Designing a minibinder against DnaK

The target is the chaperone protein DnaK from Gammaproteobacteria, in a sequence that may cover just one domain: MKDVLLLDVTPLSLGIETMGGVMTALISKNTTIPTKHSQVFSTAEDNQSAVTIHVLQGERKRASDNKSLGQFNLDGINPAPRGMPQIEVTFDIDADGILHVSAKDKNSGKEQKITIKRLPV

The starting design is a 78-residue minibinder: GNGYLMPELEPDDDIKKVVVYPYPVDEDDDEEFLLGFMFIDKNNKVYEFDEEVDEDNYEEELEELYEEKKKKFKKLIQ

Computed backbone of the complex, before any changes:
């Protein structure tokens, strides 16, 4: 028997909806938990003052074809041309399988979070 | 209401920021995708490029497409 360790993994990819109604993955399926990954994004429209972080689970390209795990907004983004703000989105899955998603505006320091207590299997 | 986000790619020399966004060509047509690249130079001037891509496999080509658009961008700023 065995030298095989049984590992807790994310069974499906996790990410957010981005411009064009598509899913951008931050954590790939079958990633060993606990895990944490961050990615920087920017705004899609000039003078965009808020962003919607729509959290998704699945492997489909279109956001609407994946499972919605929740959403939250980050507001207070200072007026700027599209593509200039830096919004850091972090996915953090702890050892209990609880997903913490945050978005931080690197210019203002404002941050919003959502906790998803149980990832669907 | 609120807007959405675009992923950033790792910038190179002469690039201040670059973002990439796939999207459908028509709102009611799910069969065609454009891959948009928006480059911002160090003077905050914006350069945009588009390419029609296959929805199912463009991610596998993203690095190569990005290198191609970088070459176009660098020619424009010379």
């Amino acid at each position: 028997m065995k030298d095989v360790l049984l590992l807790d993994v994310t069974p499906l990819s996790l990410g957010i909806e981005t411009m064009g109604g598509v899913m951008t993955a931050l954590i790939s399926k079958n990633t060993t938990i606990p895990t944490k990954h961050s990615q920087v994004f920017s705004t899609a429209e000039d003078n965009q003052s808020a962003v919607t972080i729509h959290v998704l689970q699945g492997e489909r390209k279109r956001a609407s074809d994946n499972k919605s795990l929740g959403q939250f907004n980050l507001d207070g983004i200072n007026p700027a041309p599209r593509g200039m703000p830096q919004i850091e989105v972090t996915f953090d899955i702890d050892a209990d399988g609880i997903l913490h998603v945050s978005a931080k505006d690197k210019n203002s320091g404002k941050e919003q979070k959502i906790t998803i207590k149980r990832l669907p299997v | 209401g609120n807007g959405y986000l675009m992923p950033e790619l790792e910038p190179d020399d002469d690039i201040k920021k670059v973002v990439v966004y796939p999207y459908p060509v028509d709102e009611d047509d799910d069969e065609e995708f454009l891959l948009g690249f928006m480059f911002i130079d160090k003077n905050n001037k914006v350069y945009e490029f588009d390419e029609e891509v296959d929805e199912d496999n463009y991610e596998e080509e993203l690095e190569e497409l990005y290198e191609e658009k970088k070459k176009k961008f660098k020619k424009l700023i010379q």

The structures described here are models, and every binding outcome is a prediction drawn from them, not a measurement.

Binder residues 2 to 8 run along the target, forming backbone hydrogen bonds with its M19, V40, S42, A44, A50 and T52. Within this stretch, the binder's L5 sits among the target's F41, V51, I53 and I87. The binder's second and third strands cover target M19, G20, V22 and the loop from R82 to P85. Binder D30, E55, E59 and E48 form salt bridges with target K61, R62 and R82. Each design is compared with the working design, the best one so far.

1. Q: What does M38L, in the binder's third strand, do? A: It ranks lower. M38 lies against target R82, and with leucine the binder cannot be placed reliably, so the new contacts are unknown. Flexible methionine may follow the arginine side chain better than branched leucine can.

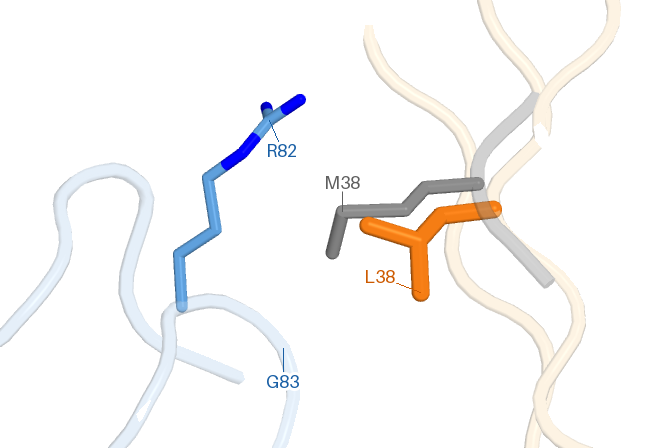
M38L beside target R82 and G83, with the old side chain in gray, the new one in orange and target residues in blue. Here and below, any dashes link polar atoms that lie close in one sampled model; the text counts only contacts that most of the models share.

2. Q: How do L5I, P7I and E55D fare together? A: They are expected to reduce affinity. Originally, L5 occupies its hydrophobic site, P7 rests against target T18 and F41, and E55 touches target K61 while pairing with R62. The variant has no dependable binding position. Altered packing or a shorter acid could be responsible, but no single change can be blamed.

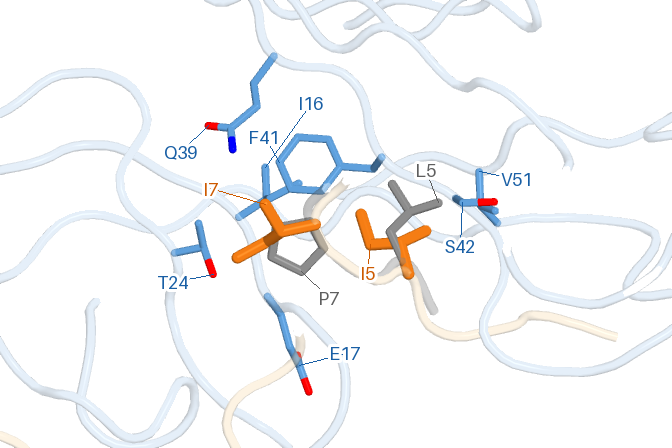
L5I and P7I with target residues including I16, T24, F41 and V51.

3. Q: What follows from K16E in the second strand? A: The change is computed to be unfavorable. K16 leans on target M84, and the model cannot settle on a placement with glutamate. Reversing the charge may disturb this edge of the binder, though the contacts do not establish why.

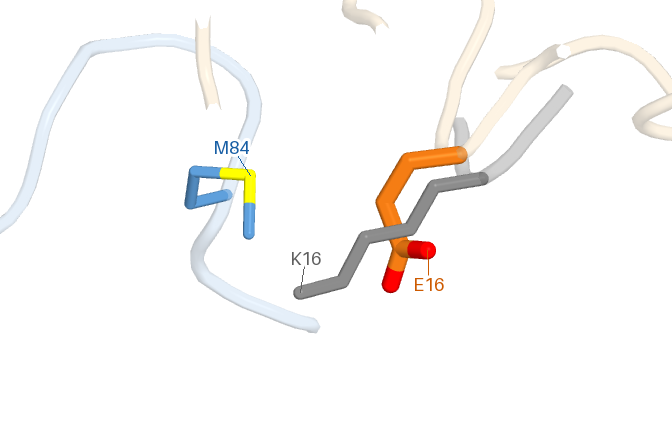
K16E next to target M84.

4. Q: What about combining D30L, E48D and E59Q? A: This design ranks lower, and its binding position is uncertain. The original acids pair with target R62, R82 and K61, respectively. Removing two charges and shortening the third side chain plausibly weakens that pairing, but the effects cannot be separated here.

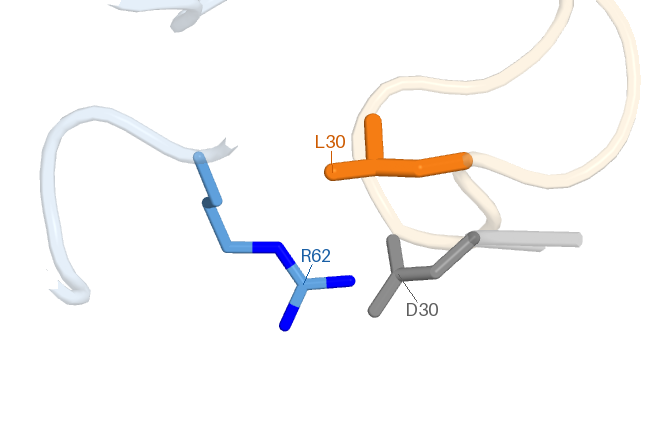
D30L, one of the changes, near target R62.

5. Q: How does N2G, near the binder's N-terminus, compare? A: It ranks about level, and the working design stays. N2 touches target A50 and hydrogen-bonds to T52 and N73, whereas glycine bonds only to T52, through its backbone. Binder Y4 also shifts from target E17 and T52 toward M19. The asparagine side chain appears dispensable.

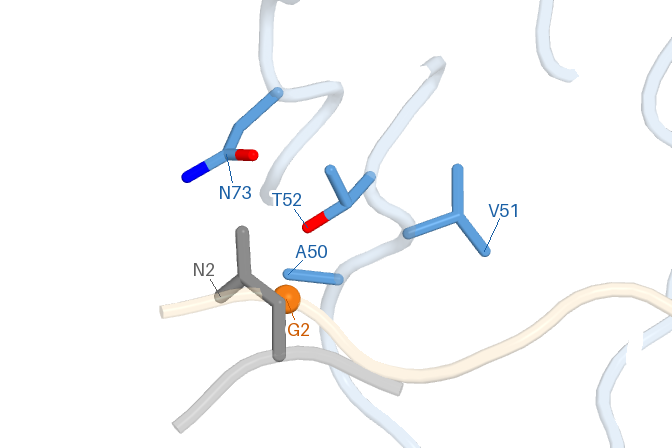
N2G with target A50, V51, T52 and N73.

6. Q: What happens with V19L in the second strand? A: It is expected to enhance affinity and enters the working design. Valine only grazes target S42, while leucine sits against both S42 and G83. The longer side chain probably fills a gap between the target's strand and its neighboring loop.

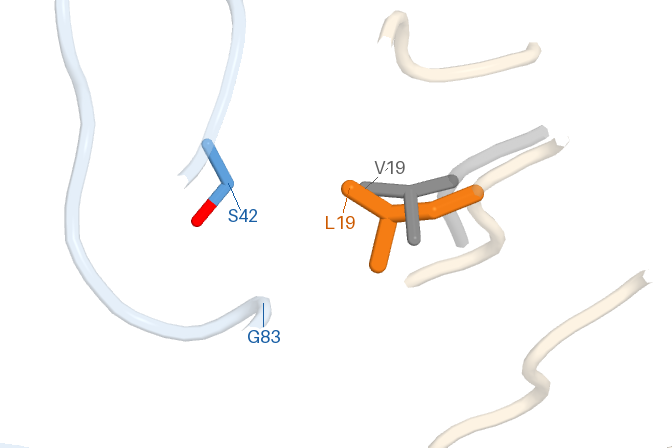
V19L with target S42 and G83.

7. Q: And P22A, further along that strand? A: It ranks higher and is carried forward. Both residues touch target V22, so the visible differences lie elsewhere. Binder P7 gains contact with target T24, Y23 with G20, and E55 with the K61 backbone, while binder G1 loses its bonds to target S49 and A50. Replacing the rigid proline with a small residue may let the strand settle more closely.

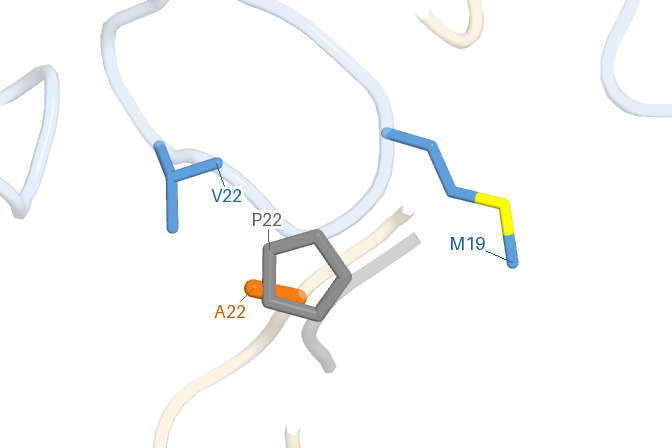
P22A with target M19 and V22.

8. Q: What does the loop change D30L do alone? A: It is expected to reduce affinity. In the working design, D30 forms a salt bridge with target R60 and touches R62, though it also lies near the like-charged target D65. Leucine keeps only the R62 contact, and binder E27 loses its backbone bond to R62. New hydrogen bonds from binder N2 and G3 apparently do not make up for the missing charge pair.

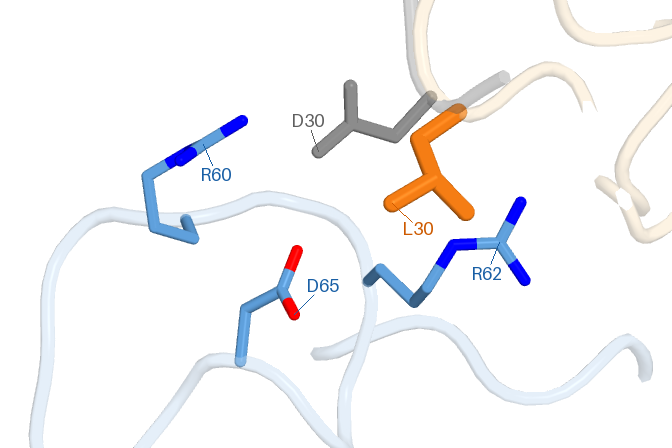
D30L among target R60, R62 and D65.

9. Q: How does K17R, in the second strand, perform? A: Predicted affinity is essentially unchanged, so lysine stays. Both residues hydrogen-bond to the backbone of target G83 and M84. Arginine also bonds to P85 and trades packing against M84 for Q86, while binder E55 loses its bond to the target's K61 backbone. Either long, basic side chain seems to serve.

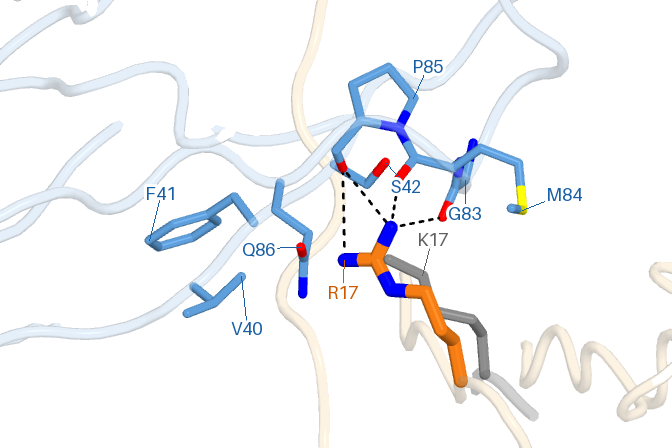
K17R with target residues including G83, M84, P85 and Q86.

10. Q: What comes of Y4L in the N-terminal loop? A: It is computed to be neutral and is not adopted. Leucine retains the contact with target E17 and the backbone bond to Q48, adding packing against T18 and M19 and a backbone bond to A44. The aromatic ring appears unnecessary, and extra contacts need not raise a design's rank.

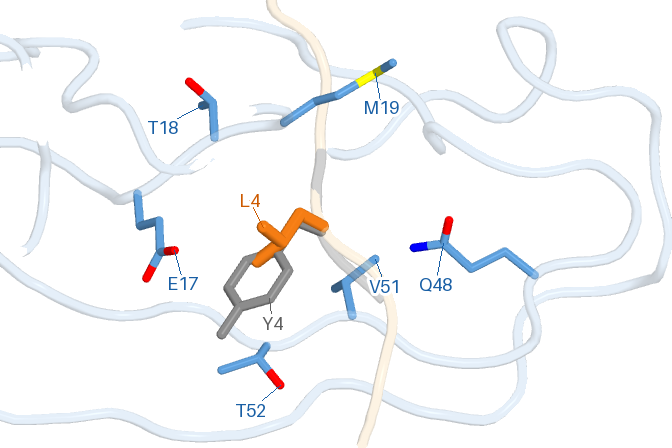
Y4L with target residues including E17, T18, M19 and Q48.

11. Q: Returning to binder position 22, what does A22V do? A: It ranks lower. Valine still touches target V22, but binder Y23 loses target G20, D30 loses its salt bridge to R60, and E55 loses its bond to the K61 backbone. Binder N2 and G3 gain hydrogen bonds. Since alanine outranks both proline and valine, this spot probably has little spare room.

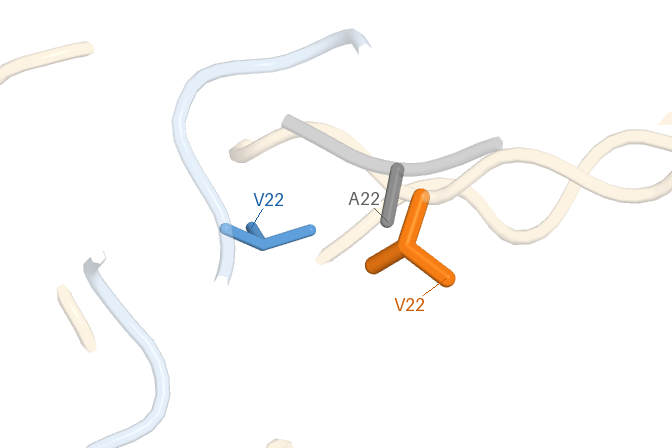
A22V facing target V22.

12. Q: How does L5Y, in the first strand, fare? A: It is expected to reduce affinity sharply. Leucine nestles among target F41, V51 and I87 while its backbone bonds to M19. With tyrosine, no trustworthy complex emerges. The large ring and its hydroxyl are probably a poor fit for this hydrophobic pocket.

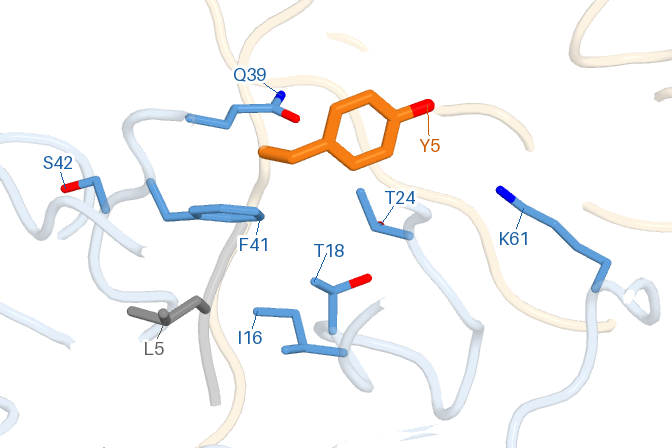
L5Y laid onto the earlier design's pose, with target residues including I16, T18 and F41.

13. Q: What is the effect of G3N in the N-terminal loop? A: It is computed to be favorable and joins the working design. Glycine offers only backbone bonding to target T52. Asparagine preserves that, adds a further hydrogen bond to T52, and lies against A50, V51 and T52. A modest polar side chain seems to put previously uncovered surface to use.

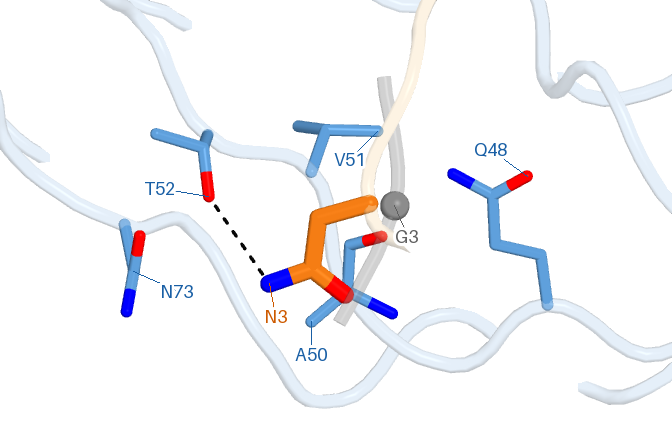
G3N with target residues including A50, V51 and T52.

14. Q: Where does L5E rank? A: Far lower. Leucine's contacts with target F41, V51 and I87 give way to a complex that cannot be modeled with certainty. Burying a charge among nonpolar side chains is usually costly. Taken with tyrosine, this suggests that the pocket selects for both shape and hydrophobicity.

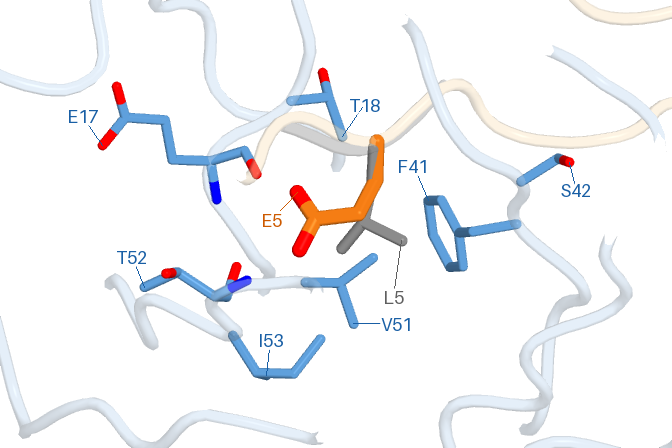
L5E with target residues including F41, V51 and I53.

15. Q: What does Y23N do in the second strand? A: Its rank is much the same, and tyrosine is retained. Y23 covers target M19 and G20, which asparagine hardly reaches. Binder A22 gains backbone bonds to both, perhaps compensating. Binder F33 also picks up target R62, while P24 and E27 lose it and K17 stops packing against target M84.

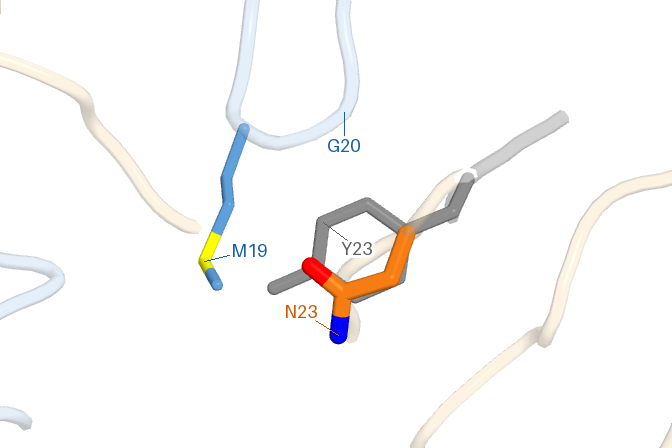
Y23N with target M19 and G20.

16. Q: What results from Y4V, Y21T and D29W together? A: The combination is computed to be strongly unfavorable. The smaller residues at 4 and 21 still touch target M19, and V4 adds A44. W29 replaces a backbone bond to target R62 with packing against G21, V22 and R62. Binder P24 loses target R62, and E55 loses its salt bridge to R60 and its bond to the K61 backbone. Disruption along this basic loop may contribute, but no change is isolated.

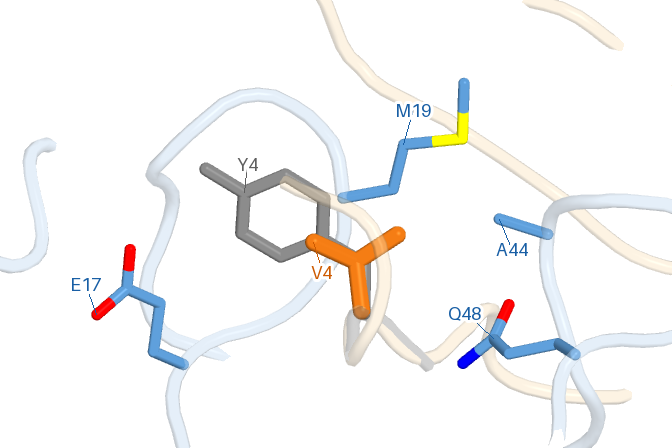
Y4V, one of the changes, with target E17, M19, A44 and Q48.

17. Q: How does E59A, in the binder's helix, compare? A: It is expected to reduce affinity. E59 forms a salt bridge with target K61, whereas alanine makes no lasting contact with the target. The lost charge pair is the likely cause.

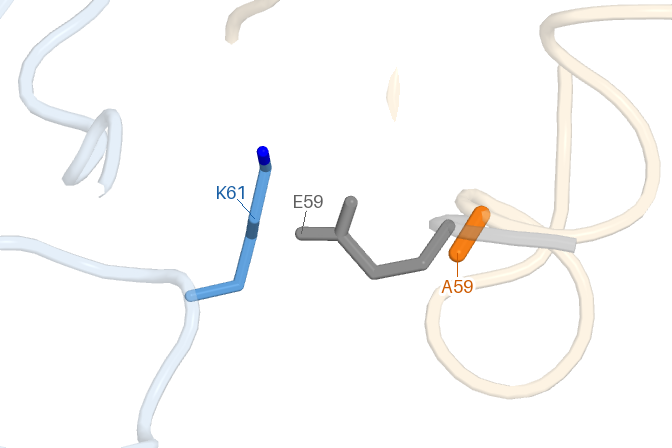
E59A near target K61.

18. Q: What do N2G, Y58F and E59D do together? A: This design ranks higher and becomes the working design. N2, by now touching and hydrogen-bonding to target E45, gives way to a glycine that just brushes E45 and Q48. F58 lies against target K61 as tyrosine did, and D59 preserves the salt bridge to it. These contacts do not explain the gain. N2G alone was neutral in an earlier design, and no single change can be credited.

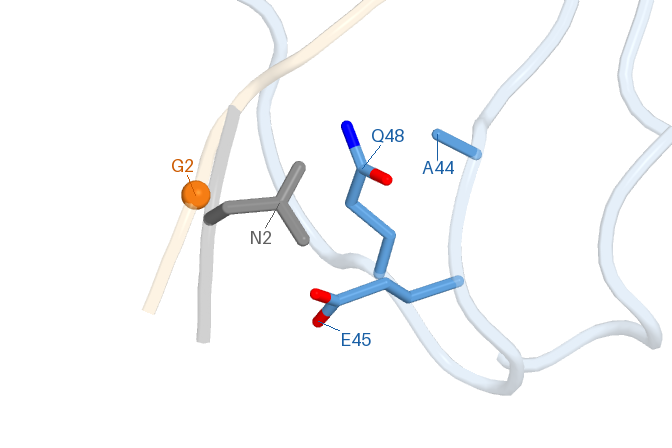
N2G, one of the changes, with target A44, E45 and Q48.

The best design overall carries N2G, G3N, V19L, P22A, Y58F and E59D. It ranks far higher than the starting design, and its interface is predicted with confidence. Its sequence is: GGNYLMPELEPDDDIKKVLVYAYPVDEDDDEEFLLGFMFIDKNNKVYEFDEEVDEDNFDEELEELYEEKKKKFKKLIQ

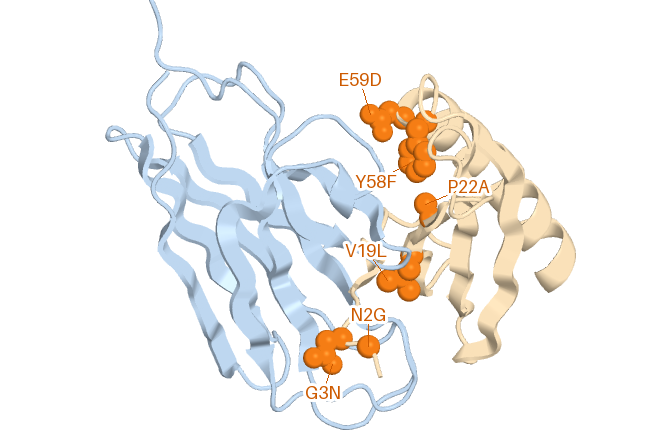
The whole final complex, with the target in pale blue, the binder in pale orange and side chains that differ from the start as orange spheres.

For this target, the predictions favor an extended binder segment held by backbone hydrogen bonds, with leucine at position 5 in the pocket formed by target F41, V51 and I87. They also favor asparagine at binder position 3 beside target T52, leucine at 19 against target S42 and G83, and a small alanine at 22 facing target V22. Acids at binder positions 30 and 59 suit the target's basic R60 to R62 loop. Binder E55 and E48 also pair with target arginines, although neither was changed alone.

The models leave some freedom, accepting leucine at binder position 4, arginine at 17, asparagine at 23 and glycine at 2. They disfavor tyrosine or glutamate at 5, glutamate at 16, valine at 22, leucine in place of M38, and nonpolar replacements for the acids at 30 and 59.